Mutating a nanobody against phosphoglycerate mutase

The target was phosphoglycerate mutase from Phyllobacteriaceae, possibly a single domain of it.

Target sequence: MRHAEALTESPTGDDFGRPLSPRGQEGATRIGNAMARFGWLPQRVLVSSAARTRQTWDLLKPAIESPELDCSIEERLYSATAGRVLDMIRESADAVNAVAIIGHNPSMHELALRLASESSDPAAFNLLRQKFPPAGIVRLEFEGSWQTLNPFEARLTHFLRPQDIAE

Starting nanobody, numbered sequentially along the chain: DVQLVESGGGLVQPGGSLRLSCAASESIFNDYFSAWYRQGPGEQRELVAVIVRKDIIGYADSVKGRFTISRDNAKNMVYLLMSNLRPEDTAVYYCNRDMDAPWGQGTQVTVSS

In silico complex, binder last:
């Protein structure tokens, strides 16, 4: 998932501290509610340490939280390459069935494009090859262990934006 | 390590054309991904054009119909042909061909009258 819409300015005058806009806050809440409605309940959540990614998670969490959910704030995600993000996903224990990443472009967009197989949903993939907007979430599924996840091996099933969600 | 070198940028008038090139330090024969990104002043790096798998192409809405991504496998090169350039296309342009390669220095494109 890419963080929700952020302000162009921050209280600290830097990019790291840029908070969510009011529209970004609404967008993050809408995505969290959609995840709950579709049964998209991650067991491992990796969140970049930037203000906008942490705030996105704080607004998602109430809809999908559970005792089994493990969330970590990862400084490595703030400037991660797509390859670094994939390696972090591969660190997941095999008992974990679902992982969510809340991070930044370009790495979120690039990794999603690289993982998507030929069996991906055509409408979701067609949109993804054009853009990955703030609060955009993609769902990919694959078979096998996390360590064996490679480019081109996951089926892109969904691409959602706040405006795609009724209400 | 694969290193990427962007070239072909410069100063051009509105409506002008440029061809950007992306060279790799090593051959990339199993190339399932080739992309151009750009970053304007104070902005985030954003996708401009992509070739995914062998021949599936995507463009950002803002450049569709004006820009063309292509690949020359014999020369191990990726290109971005930019036509009908606008001031809002002013940015540093970066290529990406290997998800583990660091970003190159990019090539500056400036469109001004």
């Amino acid at each position: 998932m890419r963080h929700a819409e952020a302000l162009t300015e921050s209280p600290t005058g830097d990019d790291f501290g840029r908070p969510l806009s009011p529209r970004g806050q609404e967008g993050a809440t809408r995505i969290g509610n959609a995840m709950a409605r579709f049964g998209w309940l991650p067991q491992r959540v990796l969140v970049s340490s930037a203000a906008r990614t942490r705030q996105t998670w704080d607004l998602l969490k109430p809809a999908i939280e559970s005792p089994e959910l493990d969330c970590s704030i990862e400084e490595r995600l703030y400037s991660a390459t797509a390859g670094r993000v994939l390696d972090m996903i591969r660190e997941s224990a095999d008992a974990v069935n679902a992982v969510a990443i809340i991070g930044h472009n370009p790495s979120m967009h690039e990794l999603a494009l690289r993982l998507a197989s030929e069996s991906s949903d055509p409408a979701a993939f067609n949109l993804l090859r054009q853009k990955f907007p703030p609060a955009g979430i993609v769902r990919l599924e694959f078979e096998g262990s996390w360590q064996t996840l490679n480019p081109f091996e996951a089926r892109l099933t969904h691409f959602l934006r706040p405006q795609d969600i009724a209400e | 390590d694969v290193q990427l070198v962007e070239s072909g940028g410069g100063l051009v008038q509105p409506g002008g054309s440029l061809r950007l090139s992306c060279a790799a330090s090593e051959s990339i024969f199993n190339d399932y991904f080739s992309a151009w990104y750009r970053q304007g002043p104070g902005e985030q790096r954003e996708l401009v054009a992509v070739i995914v798998r062998k021949d599936i192409i995507g463009y950002a809405d803002s450049v569709k119909g004006r820009f063309t991504i292509s690949r020359d496998n014999a020369k191990n090169m990726v290109y971005l042909l930019m036509s009908n350039l606008r001031p809002e296309d002013t940015a540093v342009y970066y290529c990406n061909r290997d998800m583990d390669a660091p970003w190159g220095q990019g090539t500056q494109v400036t469109v001004s009258s």

All structures and binding effects described here were computed, not measured.

Variant 1. With V50I in place, predicted binding was much weaker than for the starting design. The binder's V50, in CDR2, had only grazed target R129, and with isoleucine there the complex could not be modelled reliably. Isoleucine adds just one carbon, so the site may have had little room to spare.

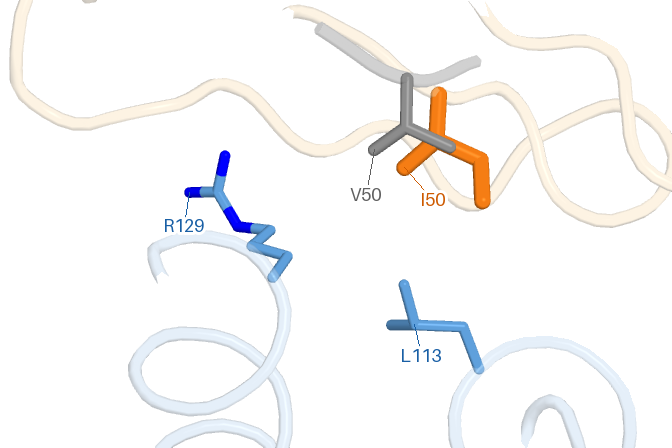
V50I beside target L113 and R129, with the old side chain gray, the new one orange and target residues blue. Throughout, dashed lines are the polar contacts of just the one model drawn; a bond that most other predictions lack is treated as absent in the text.

Variant 2. For the N96Q variant, the predicted strength of binding grew. The binder's N96, in CDR3, had hydrogen-bonded to target E110 and R114, which the longer glutamine only brushed. Elsewhere, binder E46 gained a hydrogen bond to target N105, binder V50 packed against target L113, and the backbone of binder R97 bonded to target R114. These gains probably outweighed the local loss, and the variant became the current lead.

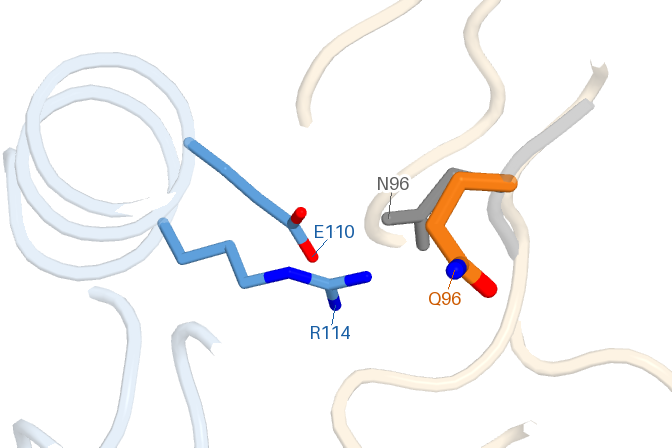
N96Q with target E110 and R114.

Variant 3. Computationally, the binder carrying R97L bound far less favorably than the current lead. R97, in CDR3, had hydrogen-bonded to target R114 through its backbone, and the mutant had no dependable binding pose. Leucine offers the same backbone atoms, so that contact did not explain the loss. The arginine may have helped to shape the loop.

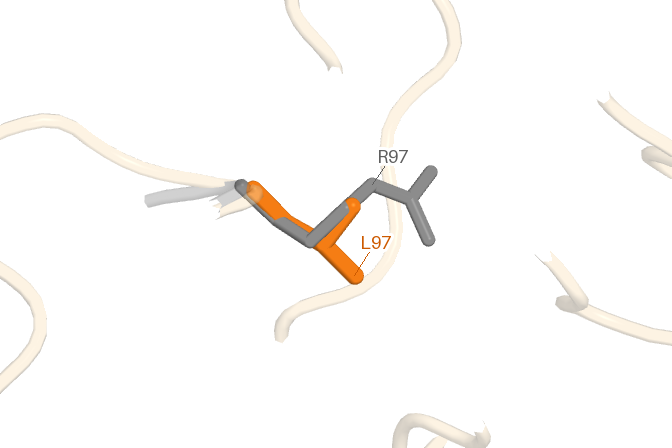
R97L laid onto the earlier design's pose, with no target residue near enough to draw.

Variant 4. V52F yielded a much looser binder in the prediction. V52, in CDR2, had rested against target F125 and F152, but the phenylalanine version could not be placed on the target with confidence. Aromatic rings often pack well together, yet a space that suited valine was probably too small for another ring.

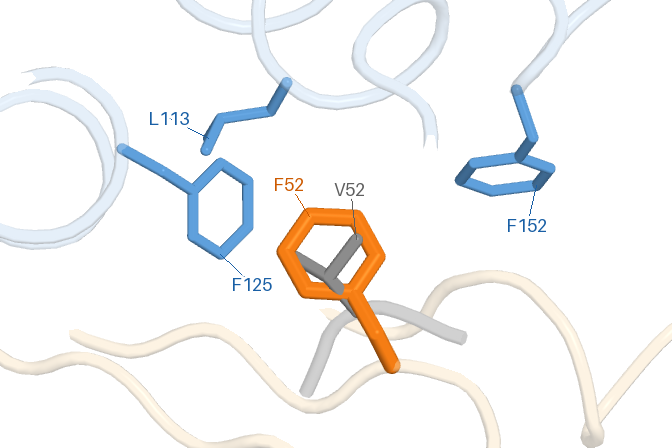
V52F laid onto the earlier design's pose, with target L113, F125 and F152.

Variant 5. The D100S mutation sharply lowered predicted affinity. The binder's D100, in CDR3, had lightly touched target G83, whereas serine kept no steady contact. So faint a contact hardly accounted for so large a drop, and the aspartate may have mattered more for its charge or its effect on loop shape.

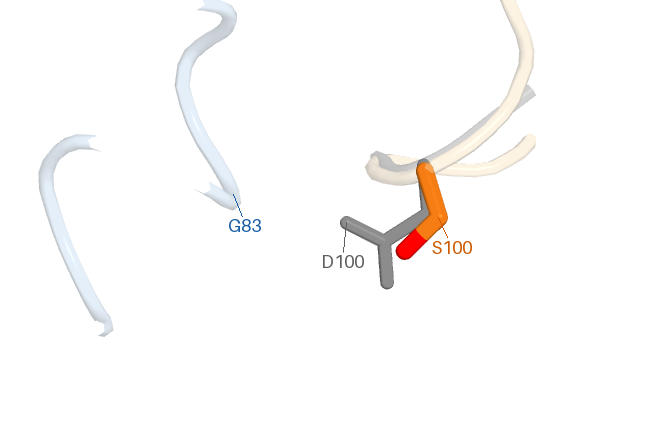
D100S with target G83.

Variant 6. Set against the current lead, D98W fell far short in predicted binding. D98, also in CDR3, had been at the edge of contact with target R114, and no convincing pose emerged with tryptophan. Replacing a small acid with a large ring could have both crowded the loop and removed an attraction to the arginine.

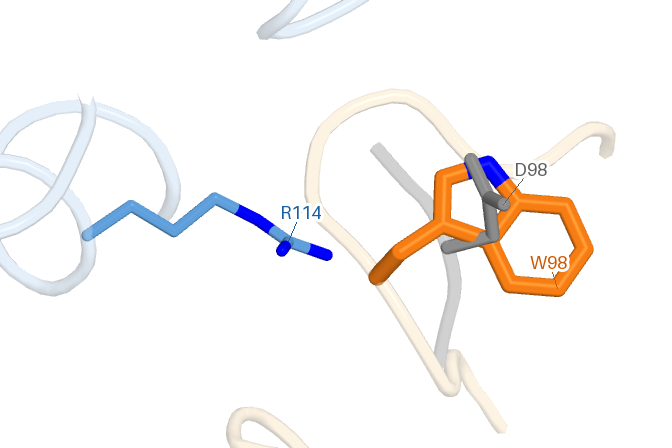
D98W laid onto the earlier design's pose, with target R114.

Variant 7. With F33G in place, modelled binding was far weaker than for the current lead. The ring of F33, in CDR1, had covered the target's helical residues E110, L113 and R114. Glycine has no side chain to replace that surface and also makes a backbone more flexible, which plausibly explained why the mutant found no reliable pose.

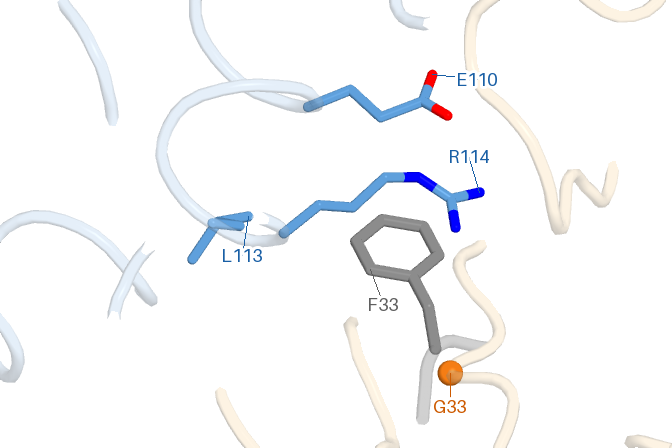
F33G laid onto the earlier design's pose, with target E110, L113 and R114.

Variant 8. For the Y59W variant, the computed strength of binding shrank. Tyrosine and tryptophan at this CDR2 position both only skimmed target R129 and Q130. Binder R53 gained a hydrogen bond to the backbone of target S117, but binder V50 lost its packing against target L113. The larger ring apparently disturbed a nearby contact without adding any of its own.

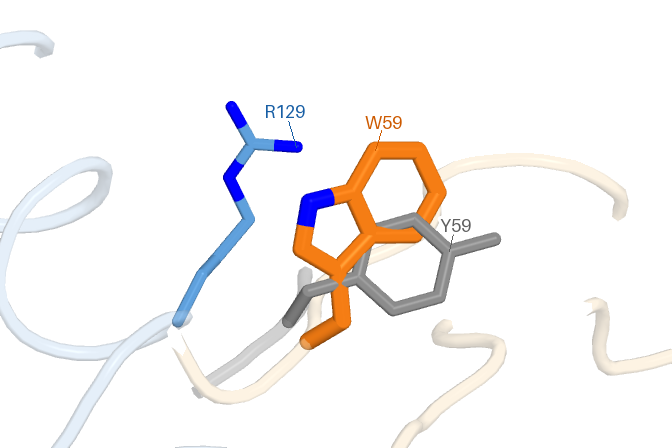
Y59W with target R129.

Variant 9. Computationally, the binder carrying V50L bound much less well than the current lead. Valine had packed against target L113, and leucine reached both L113 and R129. Binder R53 again bonded to the backbone of target S117, while binder E46 lost its hydrogen bond to target N105. Together with V50I, this suggested that extra bulk here spoiled the overall fit, even when it touched more of the target.

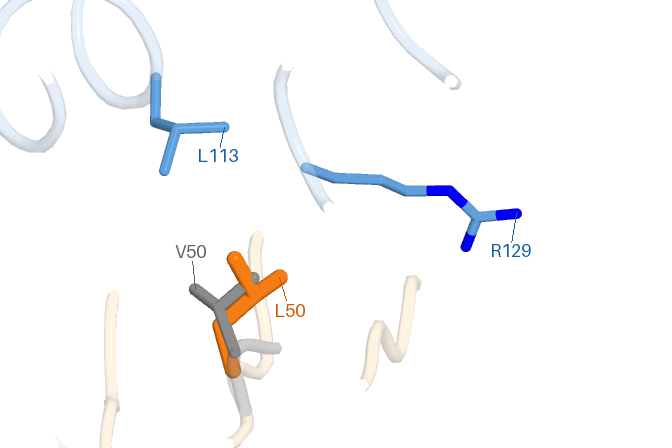
V50L with target L113 and R129.

Variant 10. I56E gave a tighter predicted binder. I56, in CDR2, had packed against target F125, whereas glutamate made only glancing contact with F125 and R129. Binder V52 gained packing against target R129, and binder R53 bonded to the backbone of target S117. That bond had also appeared in weaker variants, so a better explanation may have been the negative charge near R129, although no salt bridge formed. This variant became the current lead, with N96Q retained.

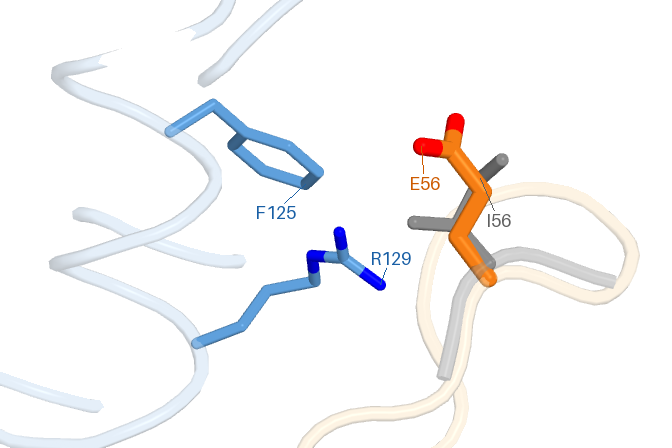
I56E with target F125 and R129.

Variant 11. The Y32D mutation raised predicted affinity. Y32, in CDR1, had made no lasting contact, but aspartate settled against target F152. Binder V52 exchanged packing on target R129 for F152, binder Q44 gained a hydrogen bond to target H3, and binder D61 formed a salt bridge with target K131. An acid is not an obvious partner for an aromatic ring, so the benefit may have come from this wider resettling. Y32D joined N96Q and I56E in the current lead.

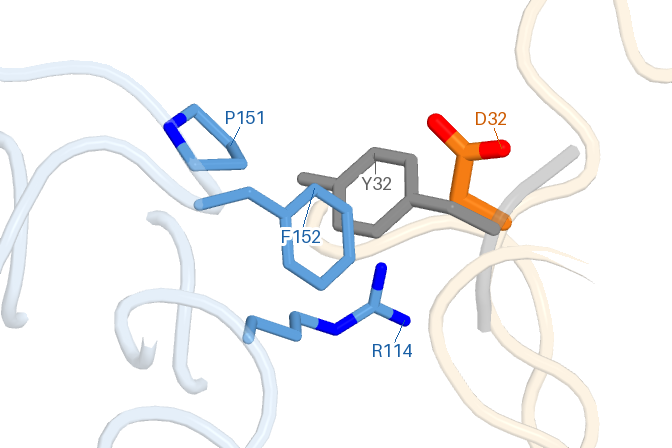
Y32D with target R114, P151 and F152.

Variant 12. Measured against nothing but prediction, D100G underperformed the current lead. The binder's aspartate had brushed target G83 and R84, while glycine held no steady contact. The neighboring binder residue M99 also lost its backbone-to-backbone hydrogen bond with target G83. Since serine had also fared poorly, D100 probably helped hold CDR3 in place, perhaps aided by attraction to R84.

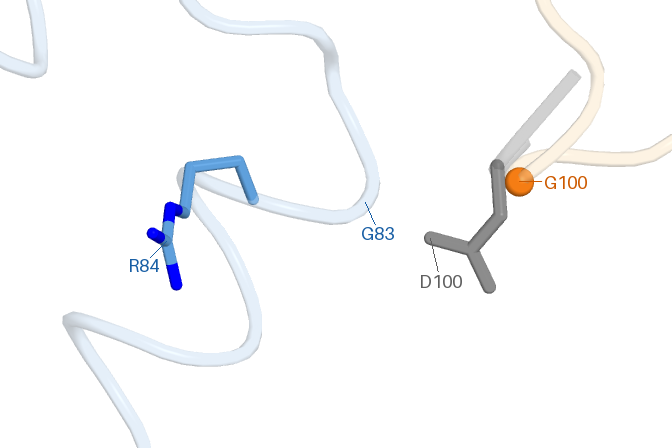
D100G with target G83 and R84.

Variant 13. With D32E in place, predicted binding was about the same as for the current lead. Glutamate lay against target F152 just as aspartate had, suggesting that this CDR1 position could accommodate an acid of either length. The current lead kept D32.

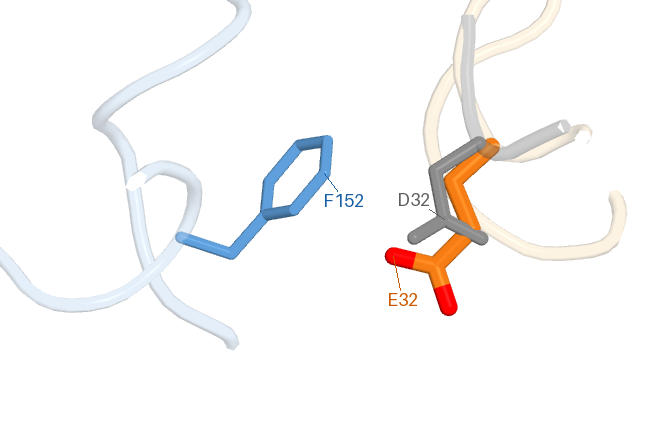
D32E with target F152.

Variant 14. For the R53D variant, the expected strength of binding fell steeply. R53, in CDR2, had hydrogen-bonded to the backbone of target A116 and packed against E118, F125 and F152. With aspartate, no trustworthy pose was found. The short acid probably could not span those residues, and it risked repulsion from E118.

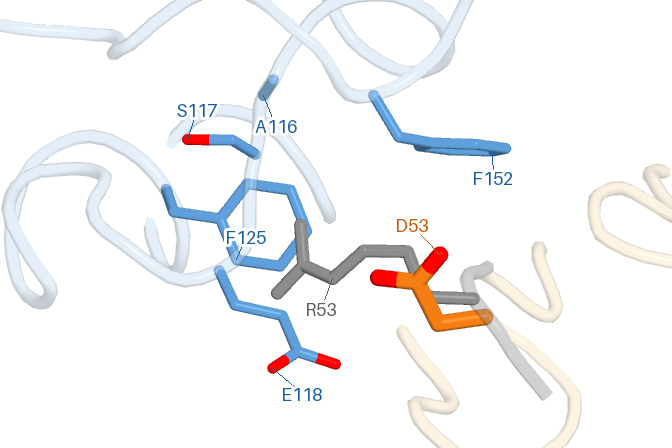
R53D laid onto the earlier design's pose, with target A116, S117, E118, F125 and F152.

Variant 15. Computationally, the binder carrying Q96R bound comparably to the current lead. Glutamine had made only slight contact with target E110 and R114, whereas arginine formed a salt bridge with E110 but brought its positive charge close to R114. Binder Q44 also lost its hydrogen bonds to target R2 and H3, and binder V50 its packing against target L113. Gains and losses seemed to cancel, and Q96 stayed.

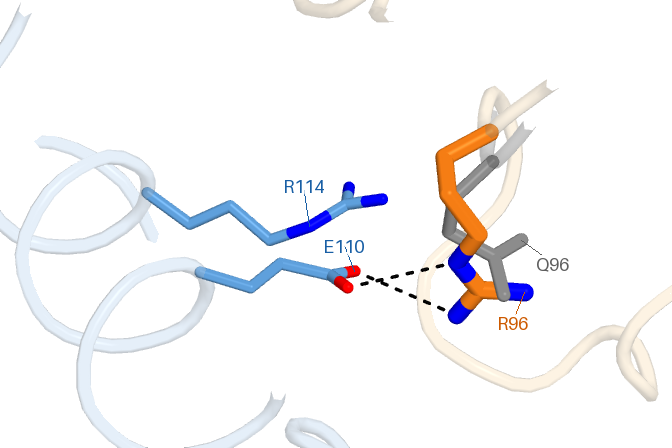
Q96R with target E110 and R114.

The best design overall was variant 11, carrying Y32D, I56E and N96Q. It had a confidently modelled interface and was predicted to bind far better than the starting nanobody.

Final sequence: DVQLVESGGGLVQPGGSLRLSCAASESIFNDDFSAWYRQGPGEQRELVAVIVRKDEIGYADSVKGRFTISRDNAKNMVYLLMSNLRPEDTAVYYCQRDMDAPWGQGTQVTVSS

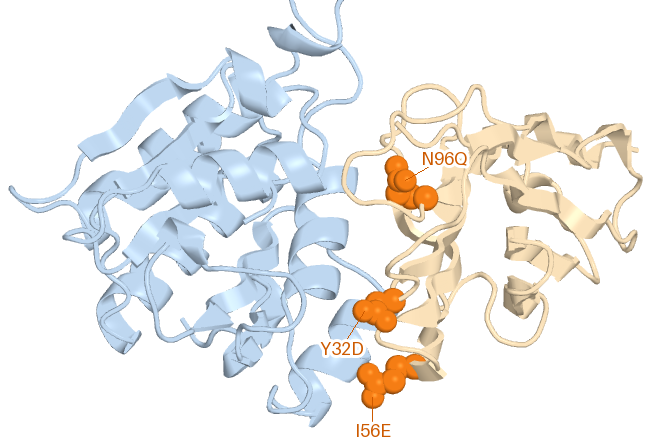
The whole final complex, with the target pale blue, the binder pale orange and side chains that differ from the start shown as orange spheres.

For this target, the predictions favored keeping a large hydrophobic side chain at binder F33, over target E110, L113 and R114, and a long, positive one at binder R53, across target E118, F125 and F152. Beside these, they favored small valines at binder positions 50 and 52. Other contacts were present but never tested by mutation. Binder M99 packed against target A82, G83, L86 and R114, while the framework's Y37, R45 and W103 surrounded target P106. Binder E46 and D61 formed salt bridges with target R2 and K131, respectively.

The predictions also favored either acid at binder position 32, glutamate at 56, and glutamine or arginine over the original asparagine at 96. They disfavored added bulk at 50, 52 and 59, removal of the ring at 33, and charge reversal at 53. They also argued for leaving binder R97, D98 and D100 alone, since every replacement tried there weakened predicted binding, however little those side chains touched the target.